The starting design was a 64-residue, two-helix minibinder directed at the All9031 protein from Nostoc. All structures and binding effects described here were computed, not measured.

Target sequence: MKQNQKLFLTIKRRVDSSEGQLLKYLKTEPFDLGTLPEIVMLTLKQHWSPFAMSADGVDGEQLRQRAIWAIEQLEAQAALIRAVFLEPAVVKTQTIANQGQAQQTNGFSDNGFLPQTSSRNHNSSN

Starting design: SEFMKELIREAERTARMLIKIGTKLLKKQGGGSDERLERFVSKVRRRLKRFINMLKADEAAQQQ

The two are predicted to dock like this:
């Protein structure tokens, strides 16, 4: 067993770049999701672990299960992004144009609801 | 097996993370966020349950 071997990953980006701003945001540990290295590793596993396992010669049921796991994680993340940013919280659509595009305003499907629920109880501390 | 236990643990962790984010952000938005939050949480829980059930079925087949 290769005990004591470690791999390191170093990422450098300019603070004024979009990638640098993303790293800066994640370093604040938003939502208490974990440290930046933990979130990066989770993201890499969700996107790449089935491919890495396949390249390593893993096949059969374990590879299939990892692939399904990865798909489920990515789809759940996409559902979160849709619910938060694309479904109309708004339904409301506070403007006439939003009313005129009813299907489109919530065209991300079923249902978004209005943004006027009491959102001030967030605890996104950063 | 240990592989399957790890997959379940990872899926449960991610589900909790996504529910935490959705709870904070959808309540912050207001406007019926309770119903959107409930639909989102139900979707996450249903997908998690289906995934775990699939793994348990696979494990049962492996123990023949």
């Amino acid at each position: 067993m290769k005990q004591n071997q470690k791999l390191f990953l170093t990422i450098k980006r300019r603070v004024d770049s979009s990638e640098g701003q993303l790293l800066k945001y994640l370093k604040t540990e938003p939502f208490d999701l974990g440290t930046l290295p933990e979130i990066v590793m989770l993201t890499l596993k969700q996107h790449w672990s089935p491919f890495a396992m396949s390249a390593d010669g893993v096949d059969g049921e374990q590879l299939r299960q990892r692939a399904i796991w990865a798909i489920e994680q990515l789809e759940a993340q996409a559902a979160l992004i849709r619910a938060v940013f694309l479904e109309p919280a708004v339904v409301k659509t506070q403007t006439i144009a939003n009313q005129g595009q009813a299907q489109q305003t919530n065209g991300f499907s079923d249902n978004g609801f209005l943004p006027q629920t009491s959102s001030r109880n967030h605890n996104s501390s950063n | 097996s240990e592989f399957m236990k790890e997959l379940i643990r990872e899926a449960e962790r991610t589900a909790r993370m996504l529910i935490k984010i959705g709870t904070k952000l959808l309540k912050k938005q207001g406007g019926g966020s309770d119903e959107r939050l409930e639909r989102f949480v139900s979707k996450v829980r249903r997908r998690l349950k289906r995934f775990i059930n699939m793994l348990k079925a696979d494990e049962a087949a492996q123990q023949q």

The binder's first helix laid F3, L7, M17, L18, I21, L25 and L26 along the target, from M53 and Q62 at one end to F31 and V84 at the other, while its E10 formed salt bridges with target K45 and R66. On the second helix, F40 rested on target A79 and L80, and F51 on target I68, W69 and E72. Binder R47 paired with target E72 and E75, and binder D58 with target R64. Each mutant was compared with its parent, the best design up to that point.

## Mutant 1: position 43

Put simply, K to Y at position 43 was predicted to make the binder stick much more tightly. On the second helix, lysine had only grazed target A79, whereas tyrosine packed against it. A broad ring probably covered this small nonpolar residue better, although the pose also shifted and binder R47 stopped packing against target E75. This mutant became the parent.

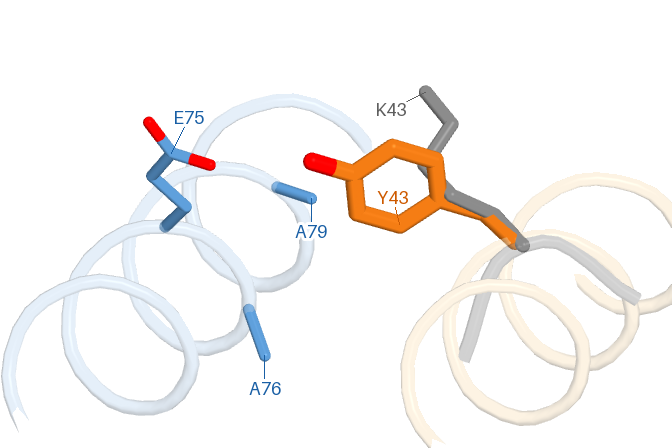
K to Y at position 43 near target E75, A76 and A79, with the old side chain gray, the new one orange and target residues blue. These views use one predicted model apiece and draw its polar contacts as dashes; the description keeps to bonds found in a majority of the models.

## Mutant 2: position 36

The variant with R to F at position 36 was a weaker predicted binder than the parent. This second-helix arginine had hydrogen-bonded to the target backbone at A83 and E87 and packed against E87 and P88. In a shifted pose, phenylalanine lay on target A83 and F113, and binder L18 reached target L80, but the added packing apparently could not replace the hydrogen bonds.

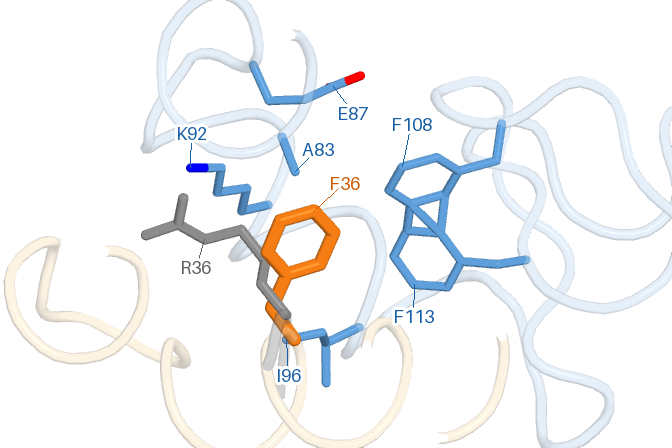
R to F at position 36 near target A83, E87 and F113, with the old binder overlaid on the new pose.

## Mutant 3: position 51

Computed affinity fell sharply after F to I at position 51. Phenylalanine had spanned target I68, W69 and E72, while isoleucine kept only E72. Hydrophobicity alone seemed insufficient without the ring's reach and flat face.

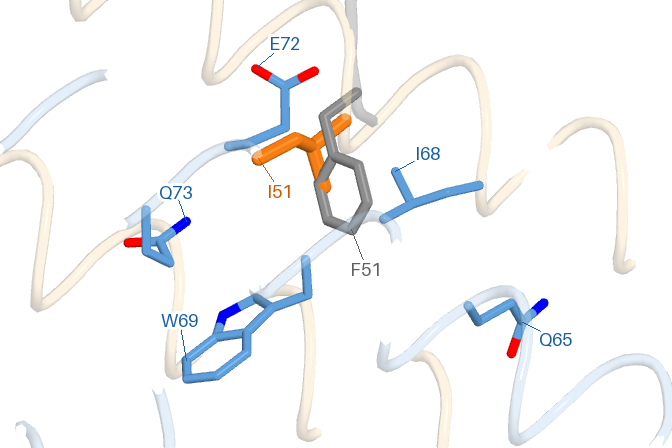
F to I at position 51 near target I68, W69 and E72.

## Mutant 4: position 36

R to N at position 36 was evaluated, and the prediction was unfavorable. Asparagine made no lasting contact with the target. It can donate hydrogen bonds, but was probably too short to reach the backbone that arginine had held.

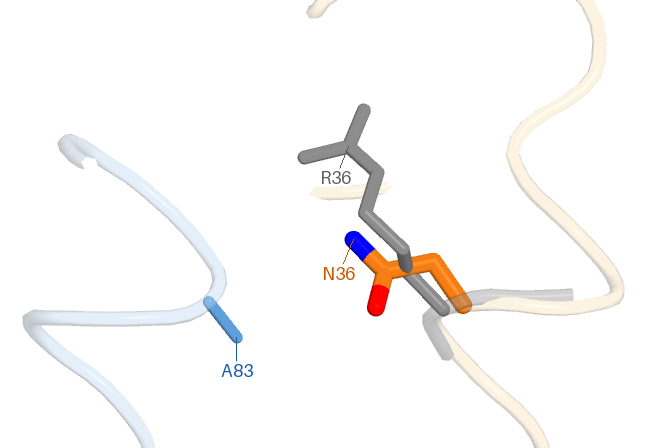
R to N at position 36 near target A83, with the old binder overlaid on the new pose.

## Mutant 5: position 14

T to H at position 14 was modelled as affinity-enhancing. On the first helix, threonine had engaged only target Q73. Histidine kept that packing and hydrogen bond, added hydrogen bonds to target Q46 and Q77, and packed against target L42. A larger ring able to donate and accept hydrogen bonds seemed well suited to this glutamine cluster. The mutation was carried forward.

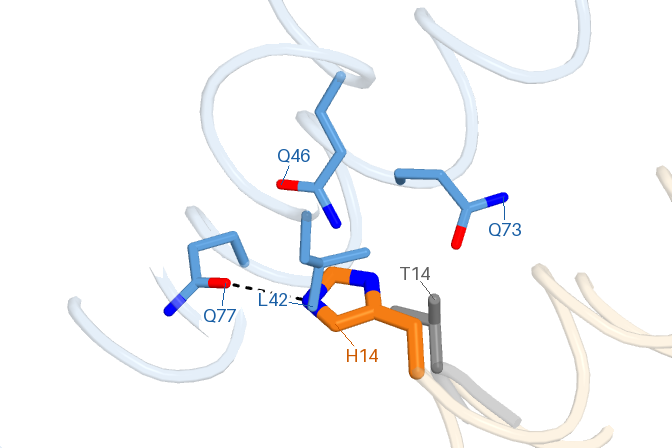
T to H at position 14 among target L42, Q46, Q73 and Q77.

## Mutant 6: position 3

The mutant with F to A at position 3 was expected to bind less avidly than the parent. Phenylalanine had covered target M53 and Q62, and alanine held neither, probably costing the first helix an anchor near its start.

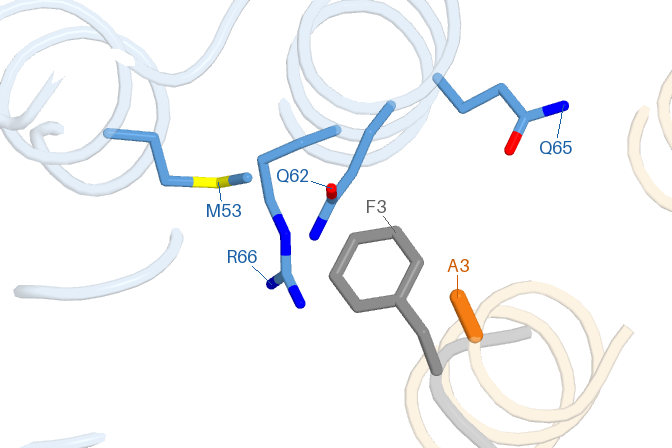
F to A at position 3 near target M53 and Q62.

## Mutant 7: position 51

In the model, F to R at position 51 made the binder stick far less tightly. Arginine formed a salt bridge with target E72 but gave up target I68 and W69. Binder M54 and L55 also lost their packing on target I68 and Q65. Neither the charge pair nor new packing by binder M4 and R47 appeared to make up for the lost nonpolar contact.

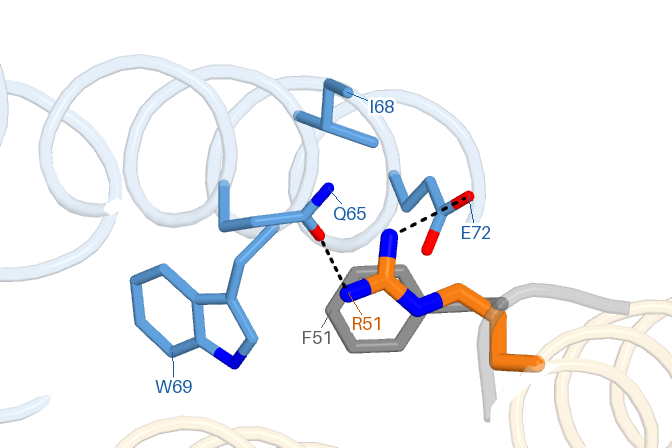
F to R at position 51 near target I68, W69 and E72.

## Mutant 8: positions 39 and 40

The variant combining R to S at position 39 with F to D at position 40 was a much weaker predicted binder. In the parent, R39 had paired with target E87, and F40 had covered target A79, L80 and A83. The mutant could not be placed reliably, so its contacts were unknown. Both a lost salt bridge and a charge facing a nonpolar patch were plausible causes.

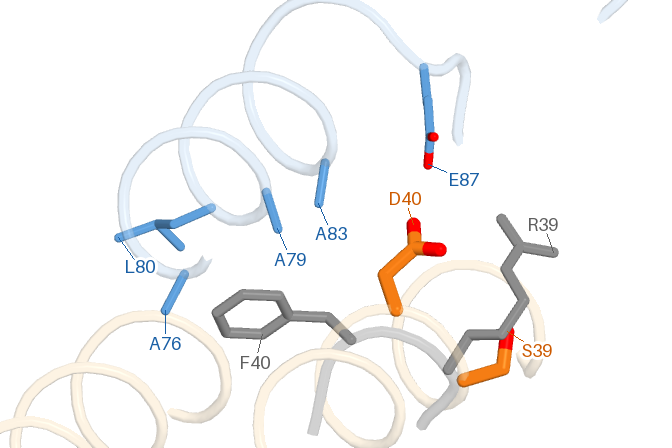
R to S at position 39 and F to D at position 40, overlaid on the parent's pose near target A79, L80, A83 and E87.

## Mutant 9: position 58

Predicted affinity was maintained after D to E at position 58. Near the end of the second helix, either acid formed a salt bridge with target R64 and a hydrogen bond with target Q65, while sitting close to the like charge of target E61. The parent was kept.

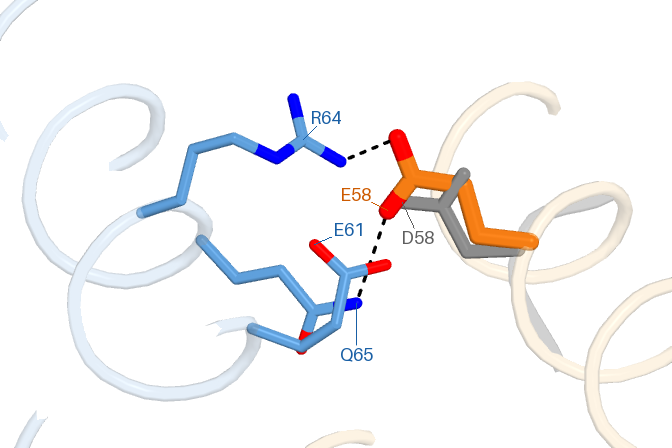
D to E at position 58 near target E61, R64 and Q65, with the old binder overlaid on the new pose.

## Mutant 10: positions 36 and 58

R to E at position 36, together with D to N at position 58, drew a strongly unfavorable prediction. Glutamate lost all of arginine's contacts with target A83, E87 and P88. Asparagine hydrogen-bonded to target E61 instead of crowding it with like charge, but gave up target R64 and Q65. The cost could not be divided between the mutations.

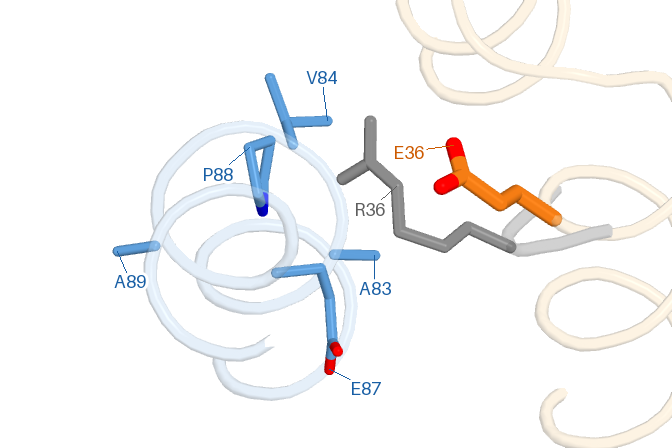
R to E at position 36 near target A83, E87 and P88.

## Mutant 11: position 20

K to G at position 20 was computed to be affinity-neutral. This first-helix lysine had only brushed target F31, D32 and L33, and glycine made no persistent contact. The pose shifted and binder K24 left target F31, suggesting that neither lysine contributed much. The mutation was not kept.

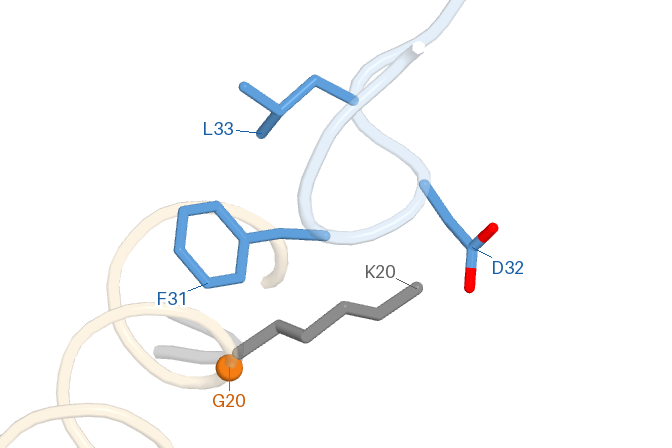
K to G at position 20 near target F31, D32 and L33.

## Mutant 12: positions 4 and 38

The mutant with M to A at position 4 and E to R at position 38 was expected to bind more avidly than the parent. Neither position, one on each helix, touched the target consistently before or after, and binder R36 lost its hydrogen bond to the backbone of target E87. The contacts did not explain the gain, and neither mutation was tried alone. Both were carried forward.

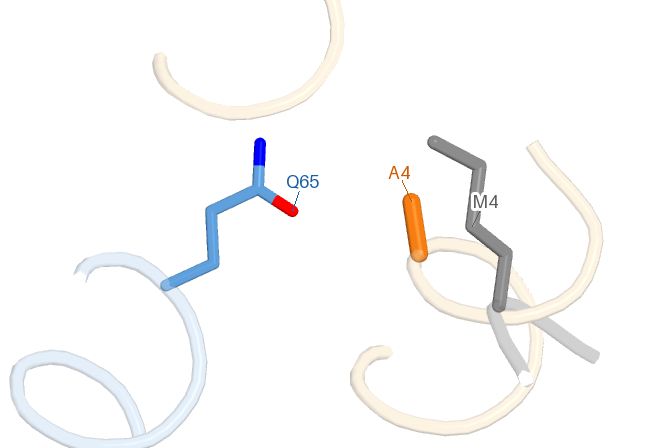
M to A at position 4 near target Q65.

## Mutant 13: position 51

F to Y at position 51 was predicted to make the binder stick much less tightly. Tyrosine left target I68 and W69 and only skimmed E72 and Q73. The pose shifted, pulling binder L26 and Q29 off target V84 and bringing binder R13 near the like charge of target K45. The added hydroxyl may have been hard to accommodate.

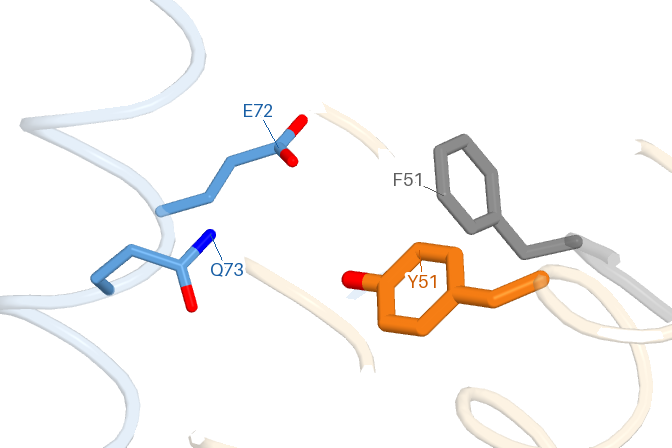
F to Y at position 51 near target E72 and Q73, with the old binder overlaid on the new pose.

## Mutant 14: positions 11 and 51

The variant with A to T at position 11 and F to Y at position 51 was a weaker predicted binder than the parent. On the first helix, threonine hydrogen-bonded to target W69 and Q73, which alanine had scarcely reached. Tyrosine now retained the packing on target I68, W69 and E72 and hydrogen-bonded to the backbone of target Q65. The loss was smaller than with tyrosine alone, so threonine may have steadied the pose.

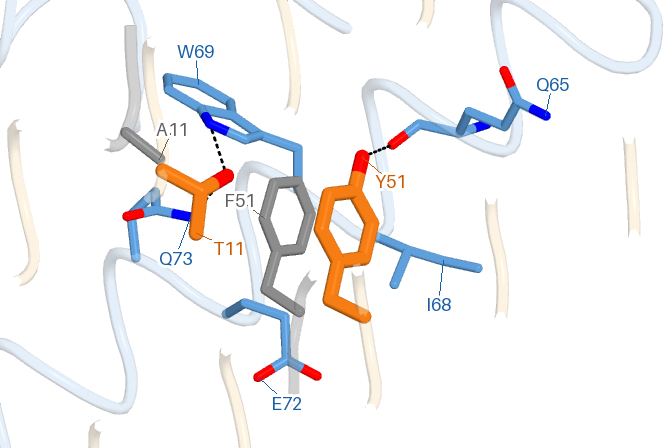
A to T at position 11 and F to Y at position 51 near target Q65, I68, W69, E72 and Q73.

## Mutant 15: position 48

Modelled affinity dropped steeply after L to A at position 48. Neither side chain made lasting contact with the target, yet the pose shifted and binder L18 lost target L80. This second-helix leucine may have supported the packing between the binder's own helices.

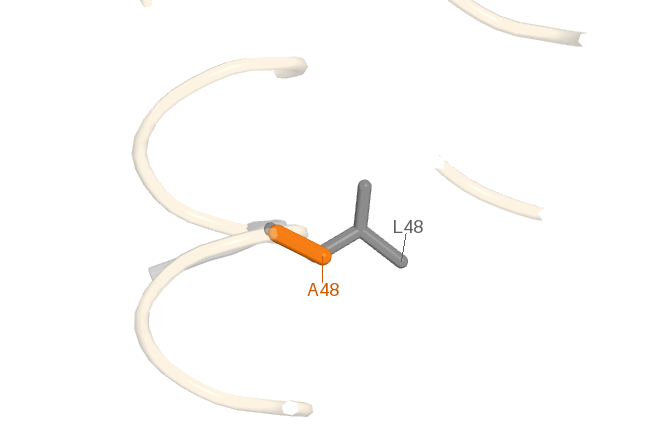
L to A at position 48, with no target residue close enough to draw.

## Mutant 16: position 58

D to E at position 58 was evaluated on the newer parent, and the prediction was neutral. Both acids again engaged target R64 and Q65 beside E61, suggesting that the extra methylene mattered little. Aspartate stayed.

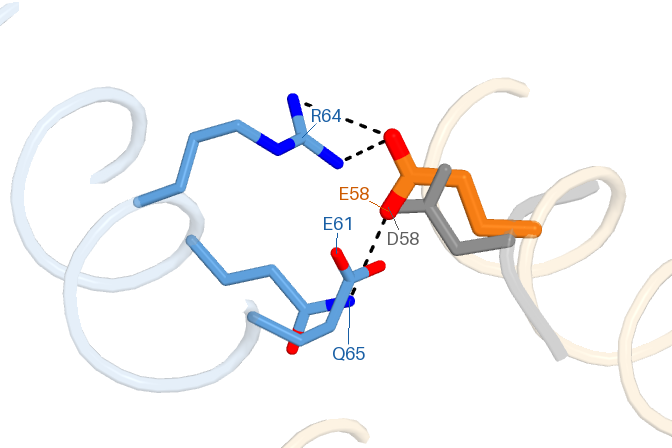
D to E at position 58 near target E61, R64 and Q65.

## Mutant 17: position 54

M to Q at position 54 was modelled as affinity-reducing. This second-helix methionine had packed against target I68, while glutamine only grazed I68 and R64. Binder D58 also lost its hydrogen bond to target Q65. A polar amide was probably a poorer partner for isoleucine.

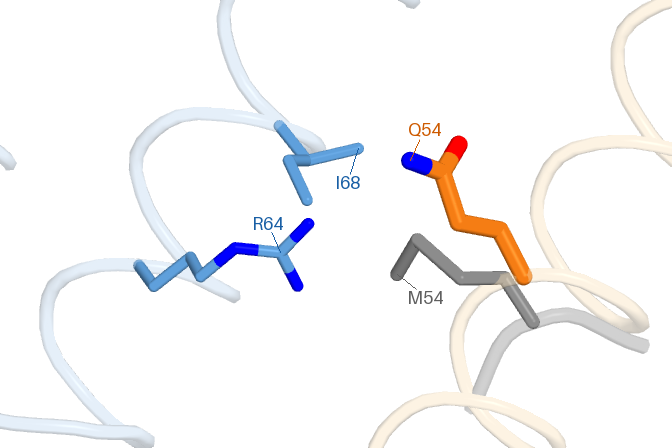
M to Q at position 54 near target R64 and I68.

## Mutant 18: position 8

The mutant with I to K at position 8 was expected to bind about as well as the parent. Neither residue engaged the target from this first-helix position, which probably explained why a charge was tolerated. The parent was retained.

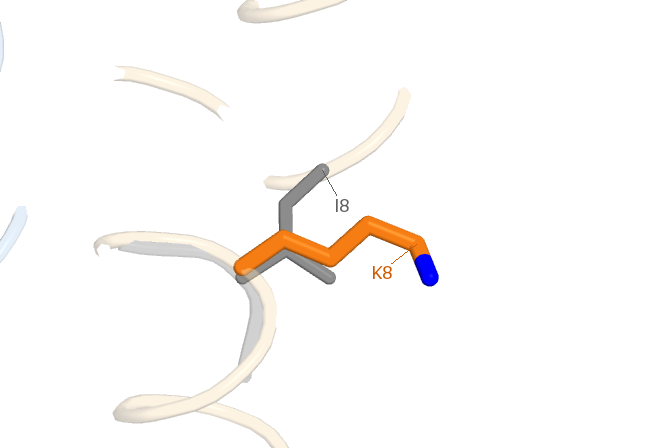
I to K at position 8, with no target residue close enough to draw.

## Mutant 19: position 21

Put simply, I to V at position 21 left predicted binding much as before. Valine packed against target F31, L33 and L80 just as isoleucine had, so the smaller branched side chain apparently sufficed. It was not carried forward.

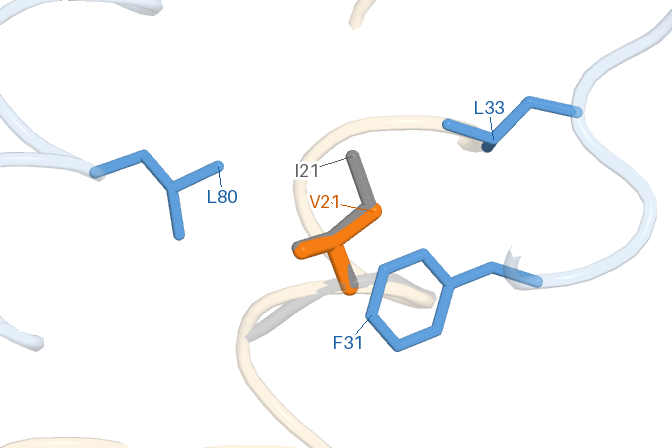
I to V at position 21 against target F31, L33 and L80.

## The final design and what the target favored

Mutant 12 was the best design overall, with a confidently modelled interface and much stronger predicted binding than the start. It carried M to A at position 4, T to H at position 14, E to R at position 38 and K to Y at position 43.

Final design: SEFAKELIREAERHARMLIKIGTKLLKKQGGGSDERLRRFVSYVRRRLKRFINMLKADEAAQQQ

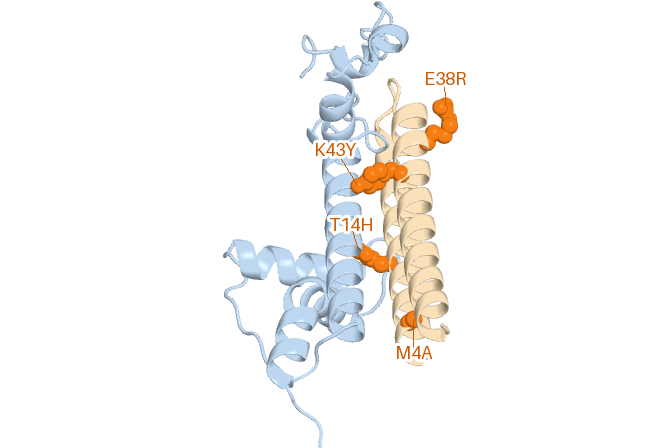
The final complex, with the target pale blue, the binder pale orange and side chains that differ from the start shown as orange spheres.

The predictions favored aromatic side chains at binder positions 3, 43 and 51: phenylalanine on target M53 and Q62, tyrosine on target A79, and phenylalanine across target I68, W69 and E72. They also favored methionine at 54 against target I68 and leucine at 48, probably for internal support. Among polar contacts, they preferred histidine at 14 amid the target's glutamines and a long hydrogen-bond donor, arginine, at 36 beside the target backbone near A83. Either acid served at 58 and either isoleucine or valine at 21, while positions 8 and 20 tolerated the changes tried.

The predictions argued against replacing binder F51, even with tyrosine, shrinking F3 or L48, making position 54 polar, or exchanging R36 for a short or nonpolar residue. They also disfavored giving up binder R39 and F40 together, which removed a salt bridge partner and the nonpolar cover for target A79, L80 and A83.